Side-chain substitutions in a nanobody against bacterial ribosome hibernation promoting factor

This site on ribosome hibernation promoting factor poses a mixed chemical problem: its β-strands place acidic, basic and aromatic side chains close together, beside an exposed stretch of backbone and a neighbouring helix. All structures and outcomes below are computed predictions, and none has been checked by experiment.

Target: MKLQMYSVNFDASEQLNAFIQQRVNKLETFYDRIIDGEVFMKDNGSQGGTDNKEVEIRLFVPGSTLFSQENADSFEAAADAAVDAMRRQLKRHKEKQATH

Starting nanobody: EVQLVESGGGVVQPGGSLRLSCAASGFTISDYNTYWYRQAAGIERELIAYISKDGYIKYVDSVKGRFTISRDNSENTMYLQMNSLRAEDTGLYYCARLPPSYGRSGTLIDLIDHWGQGTLVTVSS

Predicted starting complex, target first:
Amino acid sequence: MKLQMYSVNFDASEQLNAFIQQRVNKLETFYDRIIDGEVFMKDNGSQGGTDNKEVEIRLFVPGSTLFSQENADSFEAAADAAVDAMRRQLKRHKEKQATH
Amino acid sequence: EVQLVESGGGVVQPGGSLRLSCAASGFTISDYNTYWYRQAAGIERELIAYISKDGYIKYVDSVKGRFTISRDNSENTMYLQMNSLRAEDTGLYYCARLPPSYGRSGTLIDLIDHWGQGTLVTVSS
């Protein structure tokens, strides 16, 4: 899919970018009408605490924009959680389209 | 109280321009992702553009190159400059705010916590 990736206030490694892109691109295996997508990575470490790595995914699909956001102790864990949540949203969207 | 108030709608001819404003009160607009939606008669609201709290901007393909979103933090206001207007741009234009929510997912429109009342744009010859 056409995917734009953004790192807010930090420089993501090539390995991190590839990891996330691979997971997000797999979403096309569950729904083949994704128009495009965006991923935002944000390091909230300056605020302290736990789960300070944020991943947000937006997928633009016919008739809707789907959204997921997760926080974790690593970008990889946050991305896996956000992709899993997005897969569930894609399944629901596909089911709605199948009925009408 | 959190409020969003749209203004600047009106009647224009095809090819014309309008500038919409979304004045925010009760919150700092730059702390939130904010969105422009429009609704034509008989159709559900559709996303057209947004600006993230971090300043990232996106447009849907149907308005890209014609519409420009911006934000003036000193006036706590988001704007939509609409150029090269077409008949299909006619509709009620809303601004909207997405709350900063941990672990939320769903259809974006259902996650919006505050909407403006809308401002009407009519493009007719």

Residues are numbered sequentially along each chain, not by an antibody scheme. Each trial makes one binder mutation in the parent sequence, meaning the best design so far. Target residues are identified as such; all others belong to the binder.

Trial 1. Y102→R replaces a CDR3 tyrosine that rests against target N71. With it in place, the binder is predicted to bind better, and the mutation is carried forward. The arginine only grazes target Q69, so its contacts do not explain the gain.

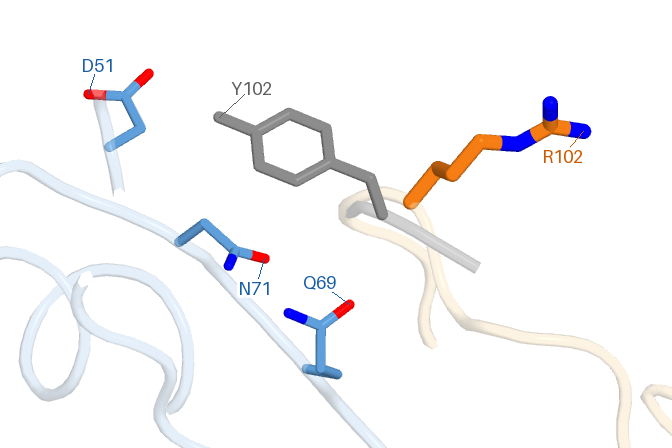
Y102→R near target D51, Q69 and N71, with the old side chain gray, the new one orange and target residues blue. Here and below, any dashes link polar atoms that lie close in one sampled model; some don't hold up in repeat predictions, and the text doesn't count them.

Trial 2. D54→N alters a CDR2 aspartate that contacts target V8 and forms a salt bridge with target K42. Predicted engagement of the target falls sharply, and the parent sequence stands. The variant cannot be placed reliably on the target. Asparagine is similar in size but neutral, which points to the lost charge.

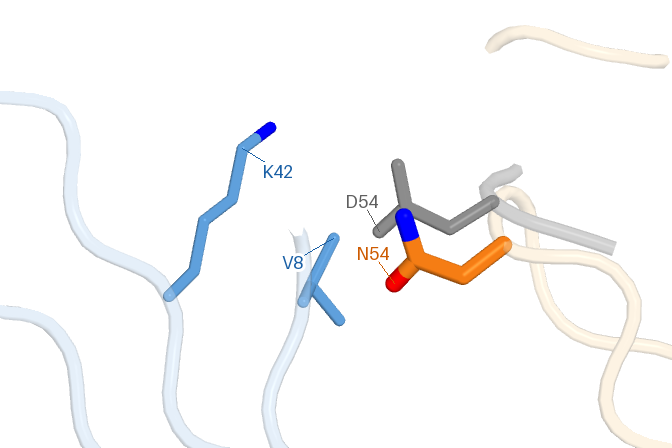
D54→N beside target V8 and K42.

Trial 3. G103→S adds a side chain to a CDR3 glycine whose backbone hydrogen-bonds to target Q69. The computed verdict is a gain, and the mutation is kept. The serine hydrogen-bonds to target E70, while neighbouring R104 gains packing and a hydrogen bond with target Q69. Both changes may help secure the loop.

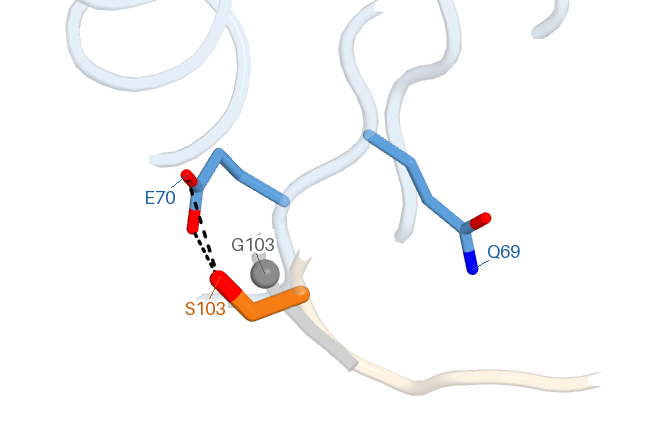
G103→S beside target Q69 and E70.

Trial 4. S103→F exchanges that serine, bonded to target E70, for an aromatic residue. Affinity is estimated to be far below that of the parent sequence, so serine stays. The ring lies against target E70 but cannot replace the hydrogen bond, and its nonpolar bulk probably suits a carboxylate poorly.

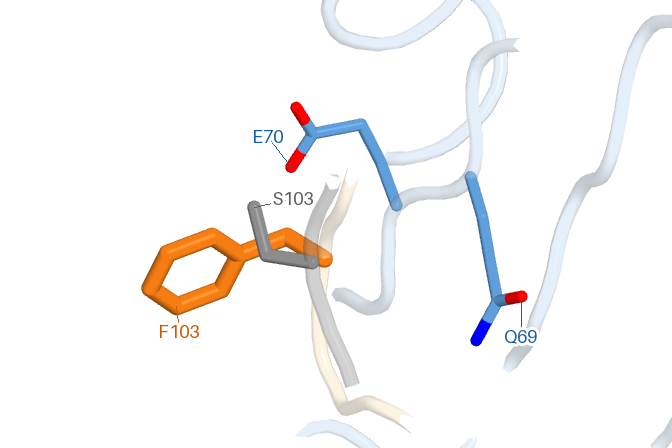
S103→F beside target Q69 and E70.

Trial 5. D54→N is now made with S103 present, the aspartate again touching target V8 and pairing with target K42. Predicted affinity declines, and aspartate is retained. The asparagine still touches target V8, and R102 gains a backbone hydrogen bond with target N71, but this apparently cannot offset the missing salt bridge.

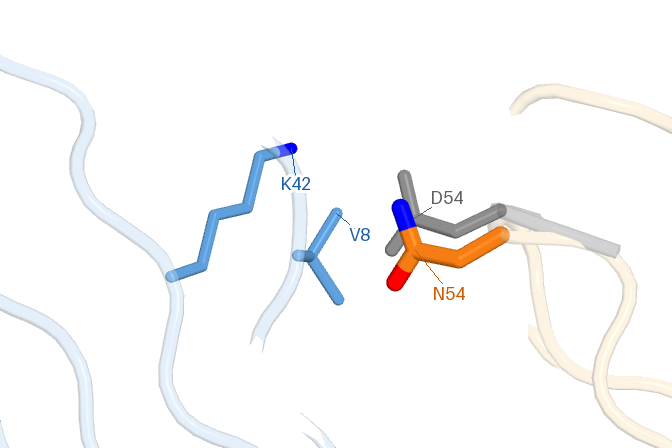
D54→N with target V8 and K42.

Trial 6. L111→P replaces a CDR3 leucine lying against target F67. The predicted effect on binding is strongly unfavorable, and the mutation is dropped. No dependable bound arrangement emerges. Proline probably gives up hydrophobic contact while also constraining the loop's backbone.

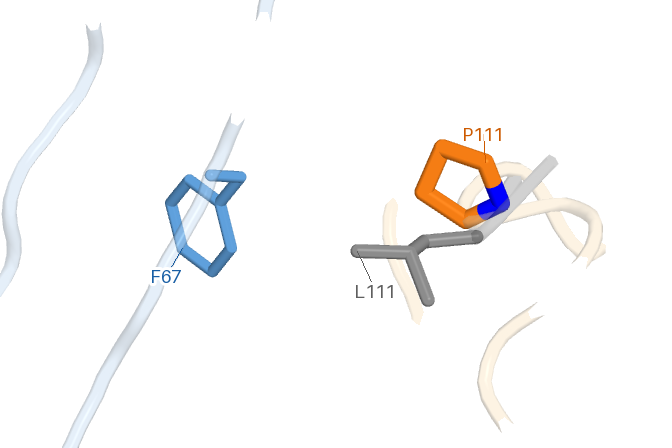
L111→P beside target F67, with the variant superimposed on the parent's pose.

Trial 7. L108→F enlarges a CDR3 leucine that sits against target T65 and shares a backbone hydrogen bond with it. The variant is expected to bind far worse, so leucine stays. Its placement on the target is uncertain; the rigid ring may not fit where the backbones meet.

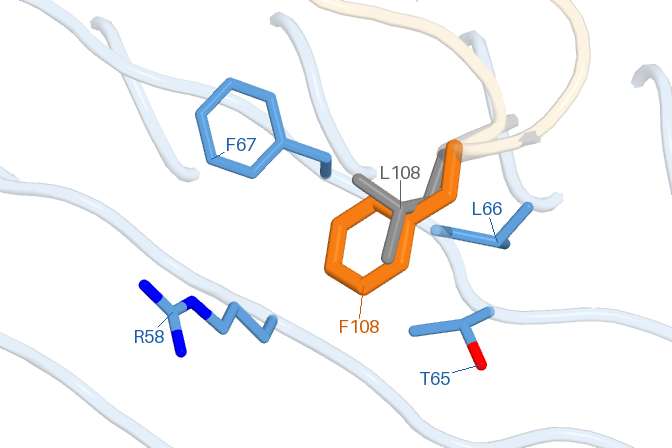
L108→F among target R58, T65, L66 and F67.

Trial 8. R102→Y restores the original tyrosine. In the current parent sequence, the arginine hydrogen-bonds to the backbone of target T50 and D51 and leans on target N71. Modelled engagement weakens, and arginine is retained. Tyrosine merely brushes target Q69, and R104 loses packing and a hydrogen bond there, suggesting that the loop sits less snugly.

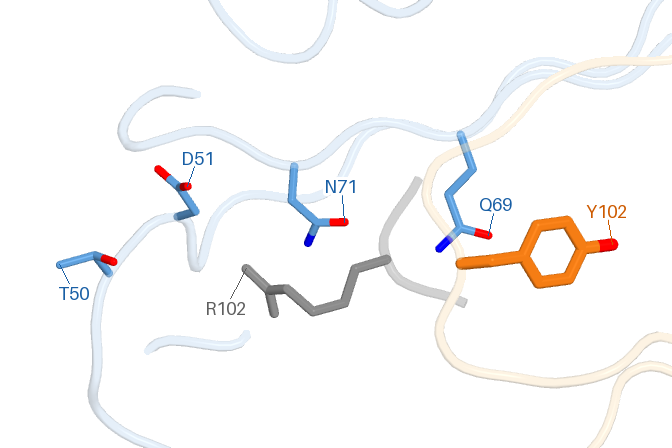
R102→Y among target T50, D51, Q69 and N71.

Trial 9. R102→D shortens and reverses the charge of the side chain that reaches target T50, D51 and N71. The computed result is a loss, leaving the parent sequence unchanged. Aspartate makes only glancing contact with target Q69, E70 and N71, and S105 loses its packing against target Q89. Nearby target carboxylates may repel the new charge.

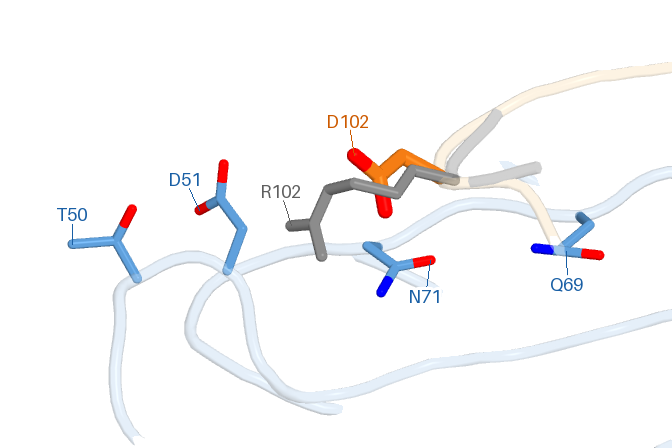
R102→D among target T50, D51, Q69 and N71.

Trial 10. T107→E replaces a CDR3 threonine that only skims target S64, T65, L66 and Q89. Predicted affinity exceeds that of the parent sequence, and the mutation is adopted. Glutamate hydrogen-bonds to target S64 and forms a salt bridge with target K96 on the helix, while R102 gains a backbone bond with target N71. Added reach and charge probably put an underused position to work.

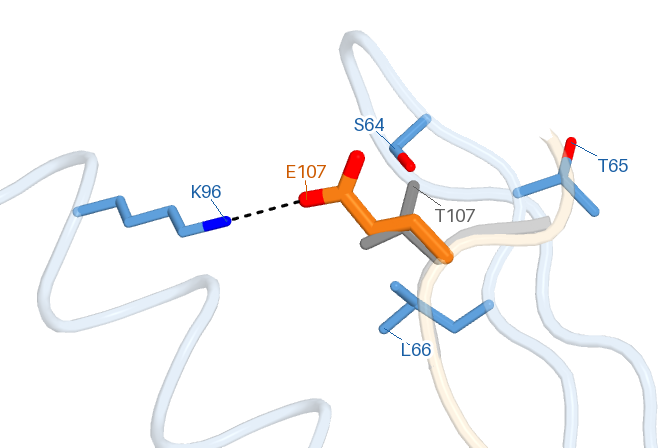
T107→E among target S64, T65, L66 and K96.

Trial 11. K58→R changes a CDR2 lysine that pairs with target D36 and lies across target E38 and F60. Computed affinity hardly moves, so lysine stays. Arginine keeps these contacts and adds a salt bridge to target E38, whose value may be cancelled by the cost of stripping water from the charges.

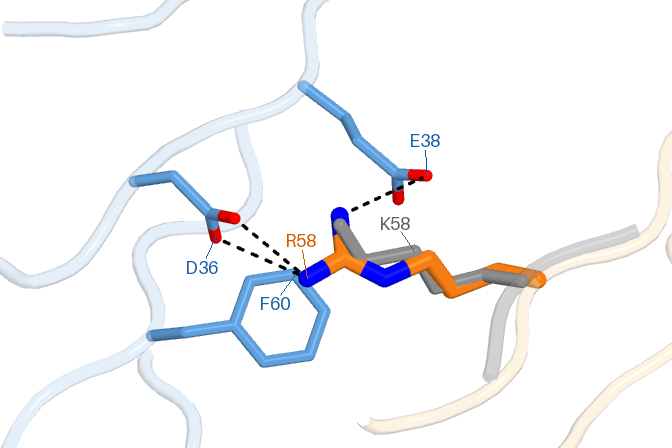
K58→R beside target D36, E38 and F60.

Trial 12. K58→F removes the charge from the same position, next to target D36, E38 and F60. The predicted effect is about neutral, and lysine again stays. Phenylalanine keeps only the contact with target F60. Either the salt bridge contributes little or aromatic packing compensates for it.

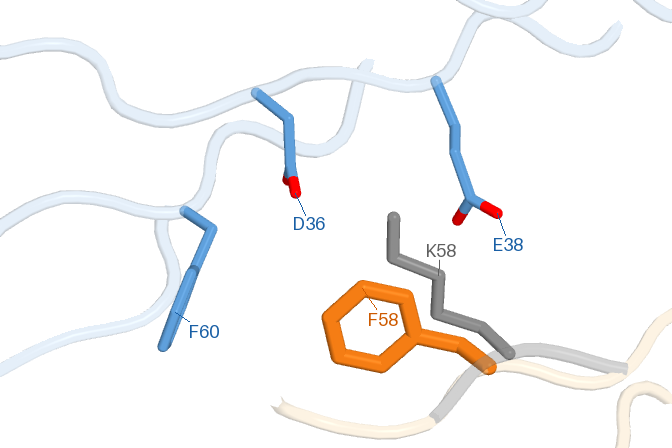
K58→F beside target D36, E38 and F60.

Trial 13. N33→D introduces a charge at a CDR1 asparagine in marginal contact with target E56 and R58. The binder is predicted to bind better, and the mutation is carried forward. Aspartate forms a salt bridge with target R58, which now hydrogen-bonds to binder Y35 instead of Y50. This seems to outweigh both the like charge of target E56 nearby and the loss of a backbone-to-backbone bond between R102 and target N71.

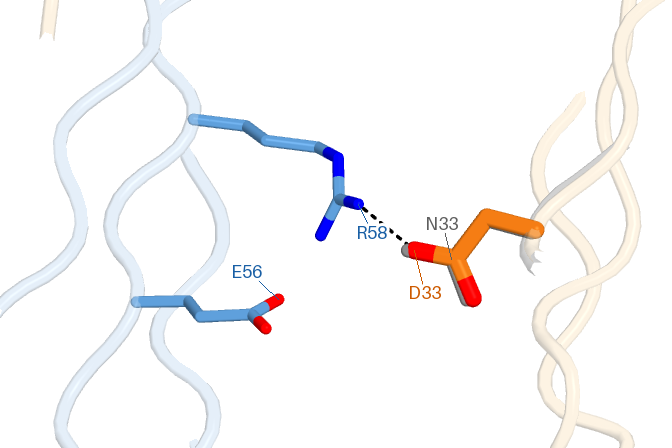
N33→D beside target E56 and R58.

Trial 14. D33→Y replaces that aspartate, paired with target R58 and close to target E56. Predicted engagement wanes, so aspartate is kept. Tyrosine hydrogen-bonds to target K42 and E56 and rests against target E56 and R58. However, target R58 loses its salt bridge and its bond to binder Y35, which probably matter more.

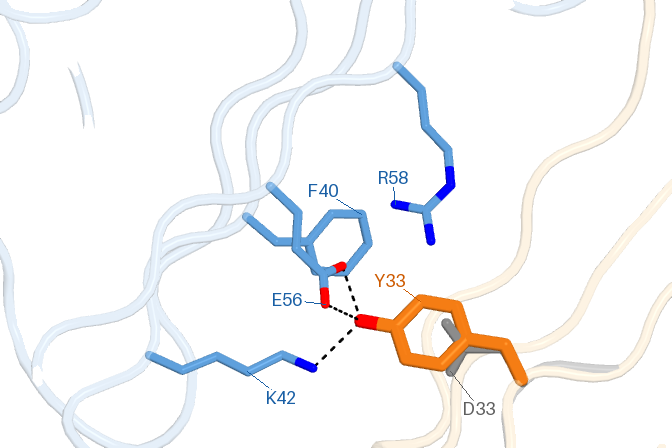
D33→Y among target F40, K42, E56 and R58.

Trial 15. G106→I puts a branched side chain on a CDR3 glycine whose backbone pairs with that of target F67. The computed verdict is a large loss, and glycine stays. The backbone bond survives and Y50 regains its bond to target R58, but L98 and R104 lose their packing against target F67, and R102 loses a hydrogen bond to target N71. The added bulk likely displaces the surrounding loop.

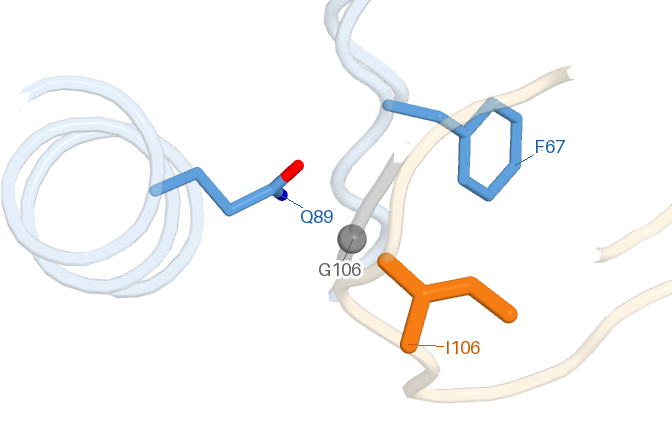
G106→I beside target F67 and Q89.

Trial 16. Y56→H shrinks a CDR2 ring that nestles against target Y6, V8 and F40. Affinity is estimated to be close to that of the parent sequence, which is retained. Histidine contacts target Y6, E38 and F40, and a new hydrogen bond to target E38 may balance the lost contact with target V8.

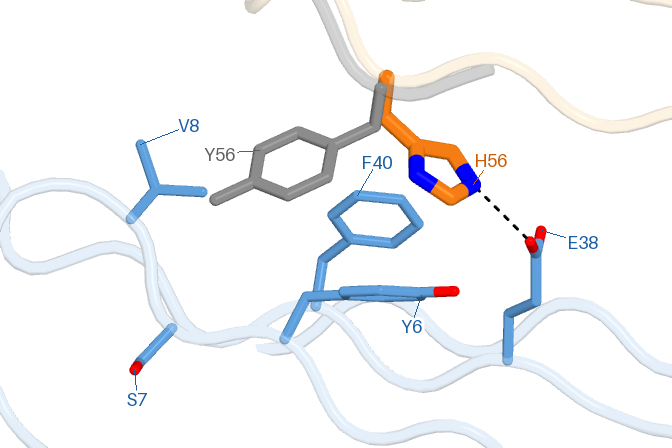
Y56→H among target Y6, S7, V8, E38 and F40.

Trial 17. R102→H replaces the arginine that bonds to target T50, D51 and N71. Predicted affinity shows no clear change, and arginine remains. Histidine simply rests against target N71, so arginine's hydrogen bonds appear dispensable. The contacts do not fully explain why histidine is tolerated where tyrosine is not.

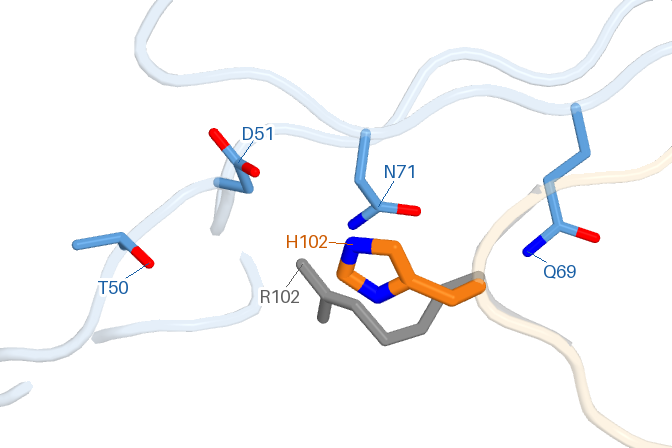
R102→H among target T50, D51, Q69 and N71.

The best design overall combines N33→D, Y102→R, G103→S and T107→E. Its interface is modelled with confidence, and it is predicted to bind far better than the starting nanobody.

Final nanobody: EVQLVESGGGVVQPGGSLRLSCAASGFTISDYDTYWYRQAAGIERELIAYISKDGYIKYVDSVKGRFTISRDNSENTMYLQMNSLRAEDTGLYYCARLPPSRSRSGELIDLIDHWGQGTLVTVSS

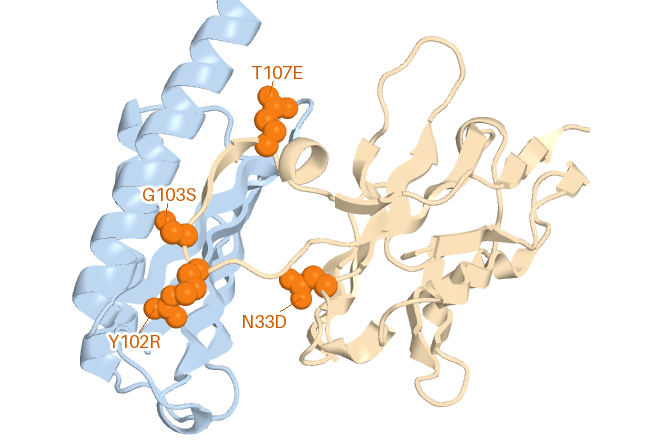
The final complex, with the target pale blue, the binder pale orange and side chains that differ from the start as orange spheres.

The predictions favor a binder whose CDR3 runs along the target strand, with R104, G106 and L108 pairing backbone to backbone with target Q69, F67 and T65. This segment fares best with glycine at 106 and leucines at 108 and 111. Around it, the favored side chains are polar ones matched to a partner: aspartate at 33 for target R58, aspartate at 54 for target K42, glutamate at 107 for target K96, and serine at 103 for target E70.

Other binder positions allow more choice: arginine or histidine at 102, tyrosine or histidine at 56, and lysine, arginine or phenylalanine at 58. The predictions argue against bulky replacements at 103, 106 and 108, proline at 111, tyrosine or aspartate at 102, and loss of the negative charge at 33 or 54.